Mutating a helical minibinder against a phage head decoration protein

The target is a bacteriophage lambda head decoration protein D from an unclassified Fibrobacter, possibly just one domain of it: MSTKINFDNDIAGDFPIHSEVVKIGANQNLKRGAILAVNSAGADKGLVLVAGDAKPVARLMADVNTGADGGYALVARTGCFADGSIVIGEGANVQTVKDELAARCLFFKAVDGVKD

The starting design is a 76-residue minibinder: SPAMRKEMRALIKEALEEFLKENGVELSEKQRKKFIKEPANIYLQMIQNGEKDYDALFQAVMAVFKFLLQEARAAQ

Predicted starting complex, target first:
């Protein structure tokens, strides 16, 4: 039984991180690094894991678990993060998500020398 | 820590009372619990990401209060 403390090791550059609180949709069980999109059920229903061709808009800054009512979580709108930290849903393409997020100044790049 | 969570929730509860006063709002007991729990979760997420600036923490708590109030009004 070991505990790992993981502070800021997924940051990959100097671009400023702008964080904000957003609503998270119902029944989301997501890890830090998940990429979120606007909910197809409506913008008022909260962000969900990006899947298919949904447009990515944010990156989770914490693990989140929501029930039927959804919840709230801290996300990054901008920043530069390790591309190994990306989590996406079924049918989404990593490179497409990265390209679309780059237009929002949310960047992902390879991190040199991260070895176990 | 239990002690930090207790102090945090006390601070959030105090901020909530001021927020409700400023907005002329009364909440049910169930709503009050939600208005404390959700900002507390955000506060902890910010601490876990290294936030130390009280103004940033306070602004995040206030943002959650505003979101929750908008939802409560929209449900009526």

The site is built from the target's strand residues Val21, Val22, Lys23, Tyr72, Ala73 and Leu74, along with loop residues including Arg32, Met61, Ala62 and Asp63. The binder meets it with Glu38, Ile42, Gln45, Met46 and Asn49 on helix 2, and Phe67, Leu68 and Glu71 on helix 3.

All structures and binding outcomes here come from computer prediction, and none is measured. Each variant is made from, and compared with, the best design so far, which I call the parent sequence.

1. Q45L changes a helix 2 glutamine that rests against the target's Ala62 and hydrogen bonds to the backbone of its Leu74. This variant should, by prediction, bind the target far less tightly than the parent sequence. No reliable bound arrangement emerges. Leucine is close to glutamine in size but has no amide, so the likely cost is a target backbone group left covered and without a partner. The parent stays as it is.

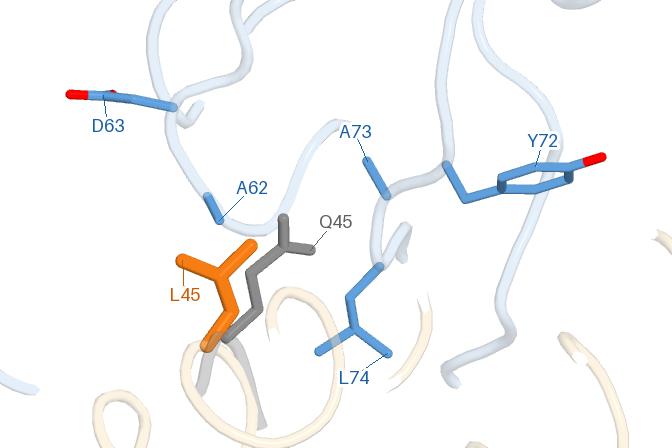
Q45L laid onto the parent's pose near the target's Ala62 and Leu74, with the old side chain in gray, the new one in orange and target residues in blue. Dashes in these pictures mark polar contacts in a single prediction; the text counts only contacts that most of the models share.

2. E71L replaces the helix 3 glutamate that forms a salt bridge with the target's Lys23 and a hydrogen bond with its Tyr72. After this mutation, the predicted affinity is much lower, and the binder cannot be placed with any certainty. Leucine can neither pair with a positive charge nor accept a hydrogen bond, which probably explains the loss. Glu71 is kept.

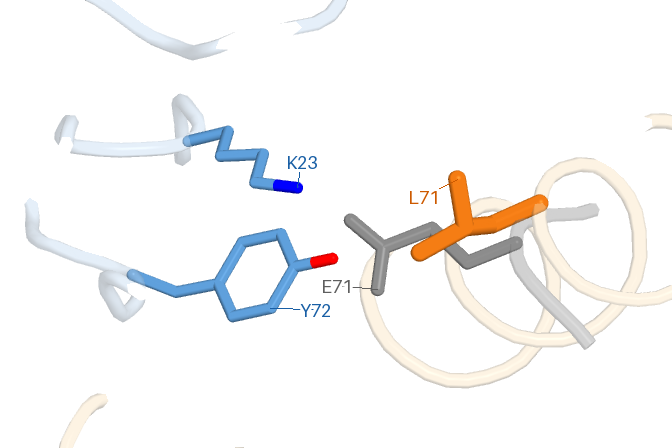
E71L overlaid on the parent's pose, with the target's Lys23 and Tyr72.

3. Q45N and F67V shorten two side chains: Gln45, the partner of the target's Ala62 and Leu74, and Phe67, which lies against its Val21 and Tyr72. Under these mutations, the modelled interface becomes weaker. The binder shifts, and Asn45 bonds to the backbone of the target's Asp63 instead, while Val67 reaches only Tyr72. The binder's Asn49 trades the target's Met61 for Ala62, and its Glu51 and Ala63 pick up the target's Phe7 and Val21, respectively. Both new side chains may be too short for the original arrangement, but their effects cannot be separated. Neither is carried forward.

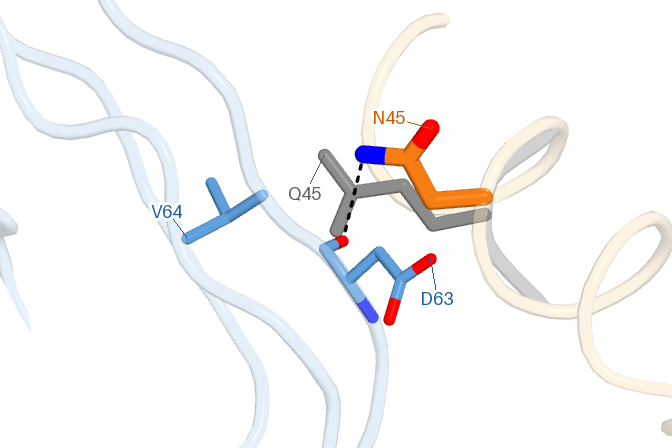
Q45N, with the old binder laid onto the new pose beside the target's Asp63 and Val64.

4. Q45L and E71Y together alter the glutamine that bonds to the target's Leu74 backbone and the glutamate that engages its Lys23 and Tyr72. In silico, this variant's affinity falls far below the parent's, with no dependable pose. Tyrosine can hydrogen bond, though it lacks glutamate's charge. Since Q45L does comparable damage alone, we learn little about Tyr71 except that it offers no rescue. Both are dropped.

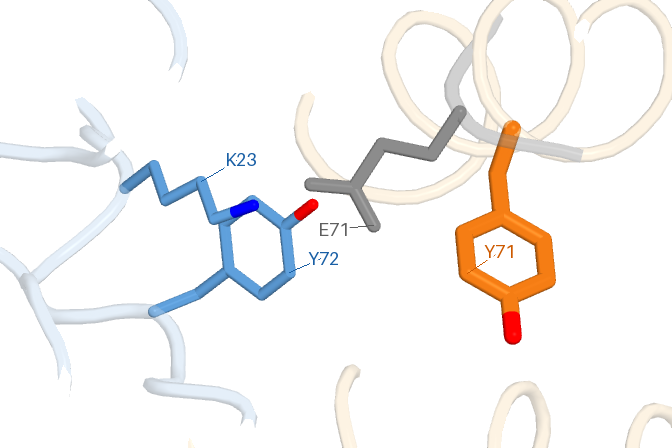
E71Y superimposed on the parent's pose next to the target's Lys23 and Tyr72.

5. F65L swaps an aromatic for a smaller aliphatic side chain at a helix 3 position with no steady target contact. The variant is expected to bind more tightly than the parent sequence. Leu65 has no lasting contact either, so the interface does not explain the gain. Leucine favors helices and might sit better within the binder, but that is a guess. F65L joins the parent sequence.

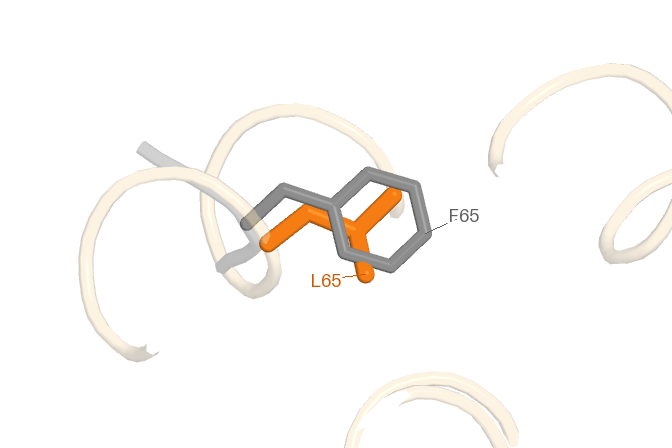
F65L, with no target residue near enough to be drawn.

6. Y54R and F67M both fall on helix 3, where Tyr54 has no regular target partner and Phe67 touches the target's Val21 and Tyr72. After these mutations, the computed affinity is higher. Met67 keeps both of those partners, and Arg54 gains none. Methionine is long and flexible, so it may fit this hydrophobic surface while retaining the reach that valine lacks. Arginine could equally help through the binder's own helix or surface, and neither mutation is tested alone. Both are carried forward.

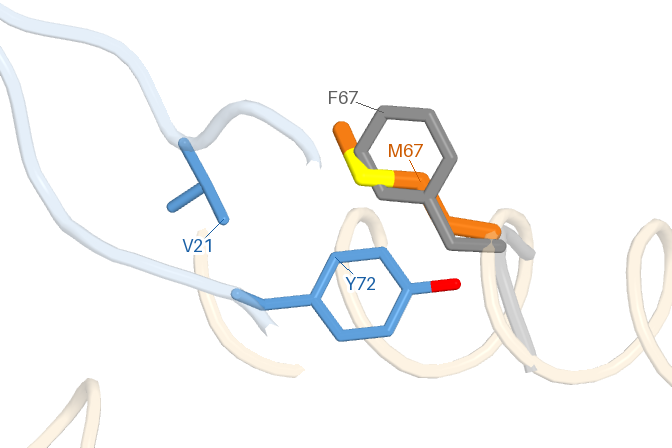
F67M beside the target's Val21 and Tyr72.

7. N49W and L68I come next. The binder's Asn49 hydrogen bonds to the target's Arg32 and Met61 backbone and touches Met61 and Leu74, while its Leu68 leans on the target's Tyr72. Under this pair, the interface is predicted to become much weaker. Trp49 lies against the target's Ile11 and Met61 without either hydrogen bond, and Ile68 still meets Tyr72. The binder shifts, bringing its Gln45 onto the target's Ala73 and its Met67 onto Val22, but taking its Met46 off Leu74. I suspect the bulky ring replacing a small amide, although L68I may contribute. The parent is unchanged.

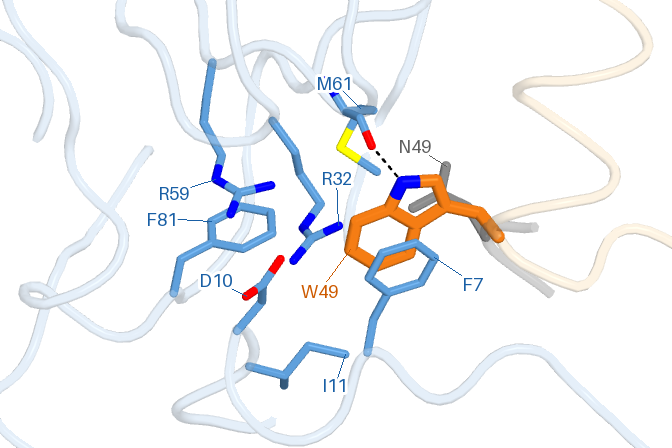
N49W among target residues including Ile11, Arg32 and Met61.

8. L57A trims a helix 3 leucine that has no consistent contact with the target. In silico, affinity declines sharply relative to the parent sequence, and no trustworthy complex forms. Lost target contacts cannot account for this. Leu57 may help pack the binder's helices together, in which case alanine would leave a cavity and loosen the binding face. Leu57 stays.

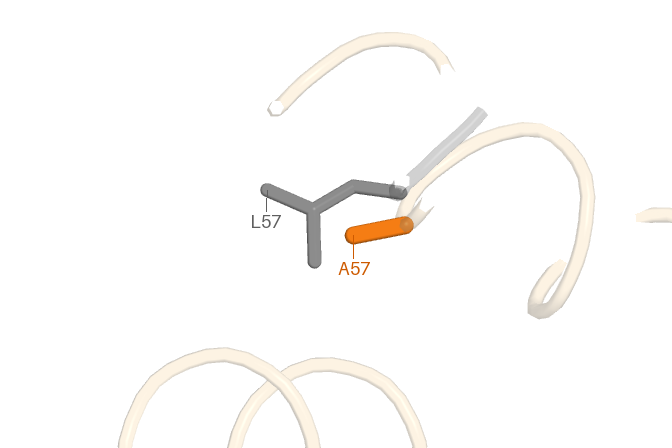
L57A, where no target residue lies close enough to appear.

9. I42F enlarges the helix 2 residue that sits against the target's Val21, Tyr72 and Ala73. The variant is predicted to bind far less tightly than the parent sequence. Phe42 touches the same residues, but the binder adopts a different pose. The ring probably cannot fit where isoleucine does, so keeping the same neighbors need not mean keeping the same fit. The mutation is discarded.

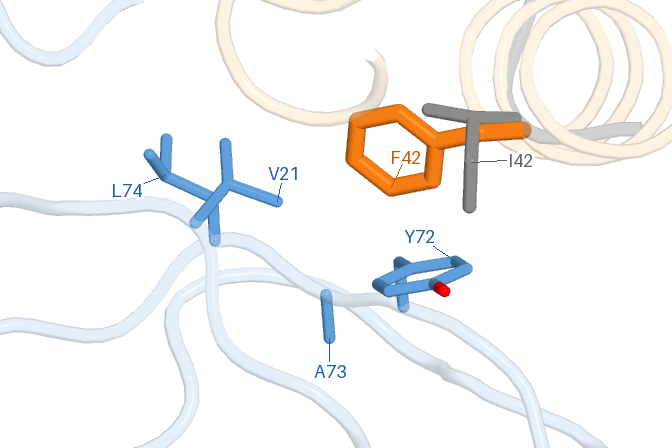
I42F, with the old binder placed on the new pose by the target's Val21, Tyr72, Ala73 and Leu74.

10. L68D puts an acid in place of the leucine that rests on the target's Tyr72. After this mutation, the modelled affinity is much lower, and the binding pose is uncertain. Aspartate offers little nonpolar surface to an aromatic ring, is costly to shield from water and is a poor helix former, any of which could matter. The parent keeps Leu68.

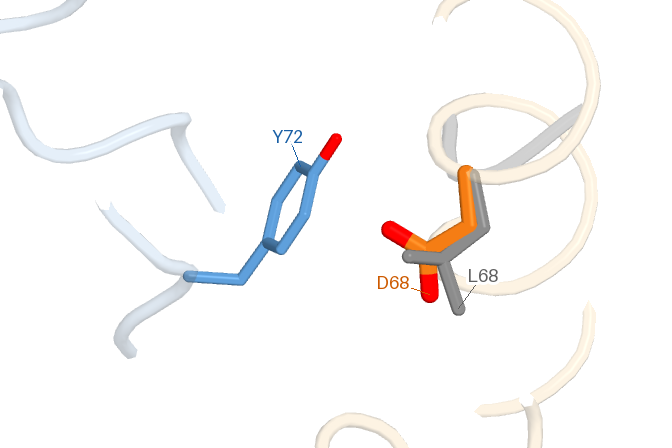
L68D mapped onto the parent's pose next to the target's Tyr72.

11. N49Y changes only the asparagine that bonds to the target's Arg32 and Met61 backbone. Under N49Y, the computed interface becomes far weaker. The binder shifts, and Tyr49 lies against the target's Asp8, Met61 and Leu74 with both hydrogen bonds gone. Together with the tryptophan variant, this suggests that aromatic packing is a poor substitute for a compact amide here. Asn49 remains.

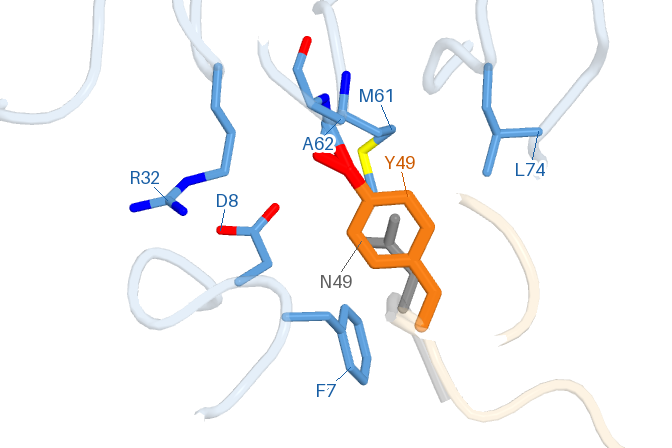
N49Y with nearby target residues, including Asp8, Arg32, Met61 and Leu74.

12. V64R replaces a small helix 3 side chain that, in the current parent, touches the target's Val21. In silico, the variant's affinity drops well below the parent's, and no convincing docked structure is found. Arginine probably crowds this hydrophobic contact, and it may also bring a positive charge too near the target's Lys23. It is not adopted.

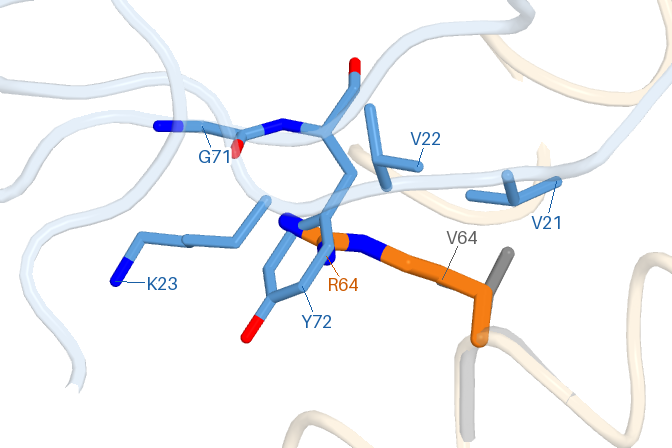
V64R set onto the parent's pose near the target's Val21, Val22, Lys23 and Tyr72.

13. E38L changes a helix 2 glutamate that only grazes the target's Tyr72. This variant should bind much less tightly than the parent sequence, according to the prediction. Leu38 makes equally slight contact, so the contacts leave the drop unexplained. Glutamate may matter for overall charge or for the binder's own structure. Glu38 is retained.

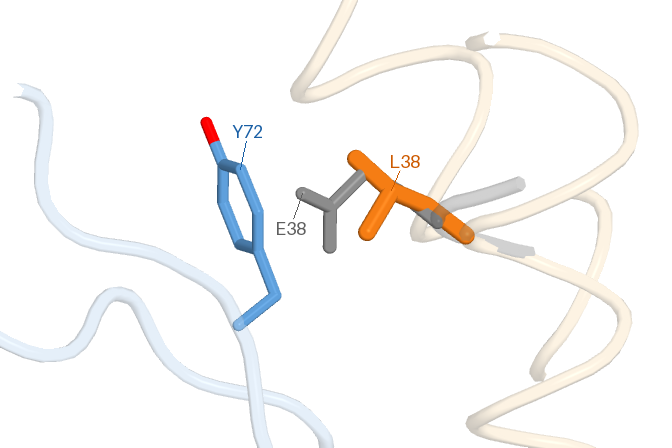
E38L alongside the target's Tyr72.

14. I42Y and Q45R enlarge neighbors on helix 2. In the parent, Ile42 meets the target's Val21, Tyr72 and Ala73, while Gln45 touches its Ala62 and Leu74 and bonds to the Leu74 backbone. After these mutations, the predicted affinity is far lower. The binder takes up another pose, with Tyr42 on the target's Glu20, Val21 and Leu74, and Arg45 bonded to the backbone of its Ser19. Excess bulk is a plausible cause, as with I42F, but either mutation could be responsible. The parent stands.

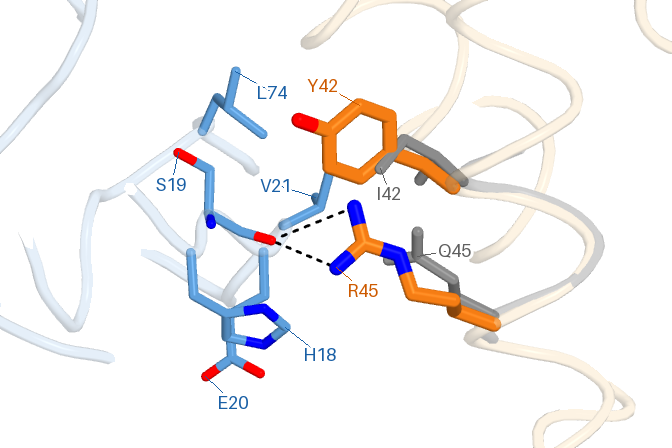
I42Y and Q45R, with the old binder laid onto the new pose near the target's Ser19, Glu20, Val21 and Leu74.

15. Q48E turns an amide into an acid at a helix 2 position with no stable target contact. Under Q48E, the interface is predicted to become stronger. Glu48 finds no steady partner either, though the binder's Met67 now also touches the target's Val22. A subtle change in seating or electrostatics is possible, but the contacts give no direct explanation. Q48E enters the parent sequence.

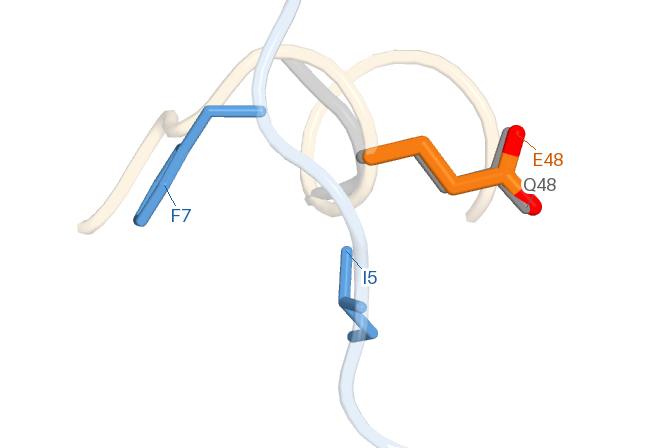
Q48E with the target's Ile5 and Phe7.

16. I36T and I42A shrink two helix 2 isoleucines. Ile36 has no persistent target contact, whereas Ile42 covers the target's Val21, Tyr72 and Ala73. In silico, affinity declines steeply relative to the parent, and the binder's placement is unreliable. Alanine probably leaves that hydrophobic patch underfilled, though Thr36 might also disturb the binder's fold. Neither is kept.

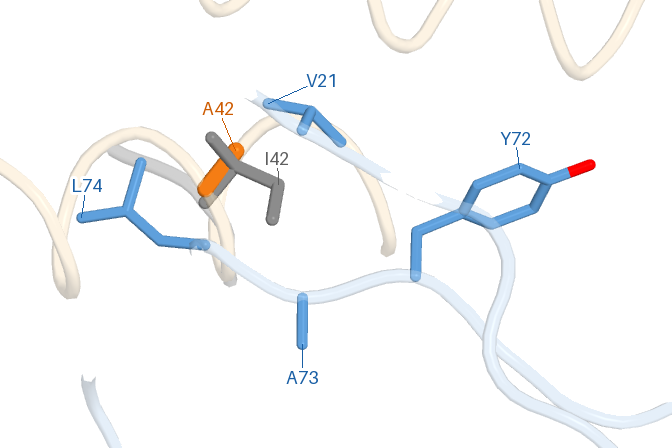
I42A laid over the parent's pose, facing the target's Val21, Tyr72, Ala73 and Leu74.

17. I42A and M46V reduce the side chains that lie on the target's Val21, Tyr72 and Ala73 and on its Leu74, respectively. The variant is expected to bind far less tightly than the parent sequence, and it yields no credible pose. Lost hydrophobic packing is the likely reason. Ala42 is common to this variant and the previous one, which makes it a suspect, but it is never tested alone. The parent does not change.

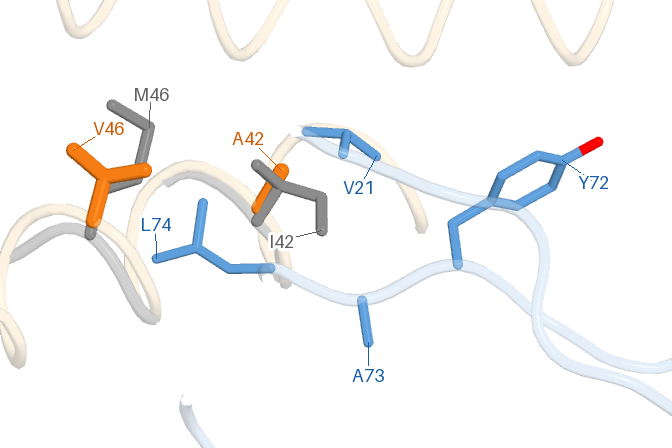
I42A and M46V overlaid on the parent's pose by the target's Val21, Tyr72, Ala73 and Leu74.

The best design overall carries Q48E, Y54R, F65L and F67M: SPAMRKEMRALIKEALEEFLKENGVELSEKQRKKFIKEPANIYLQMIENGEKDRDALFQAVMAVLKMLLQEARAAQ

It is predicted to bind far better than the starting design, and its interface is modelled with confidence. Of the mutated positions, only 67 steadily touches the target.

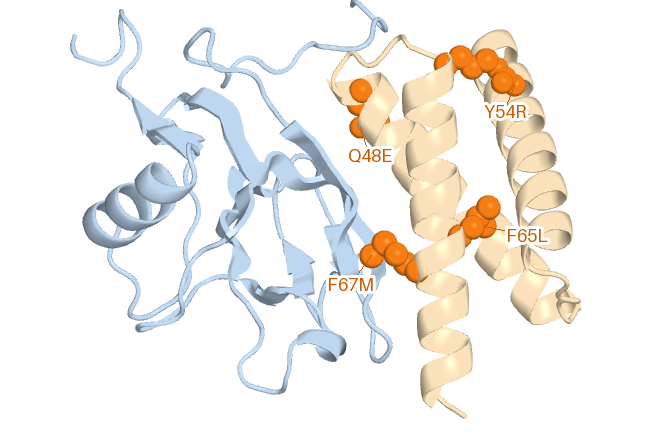
The whole final complex, with the target in pale blue, the binder in pale orange and side chains that differ from the start as orange spheres.

For this target, the predictions favor closely fitted hydrophobic side chains over its Val21, Val22, Tyr72, Ala73 and Leu74. On the binder, that means isoleucine at 42, valine at 64 and leucine at 68, with methionine at 46 and 67, although those two are only ever changed alongside other mutations. They also favor specific polar partners: Gln45 for the target's Leu74 backbone, Asn49 for its Arg32 and Met61 backbone, and Glu71 for its Lys23 and Tyr72.

The predictions argue against aromatic rings at binder positions 42 and 49, arginine at 64, aspartate at 68, leucine at 45 or 71, and probably alanine at 42. Positions with little or no target contact matter too: the modelled results favor keeping Glu38 and Leu57 and adopting Glu48 and Leu65, with Arg54 supported only as part of a pair.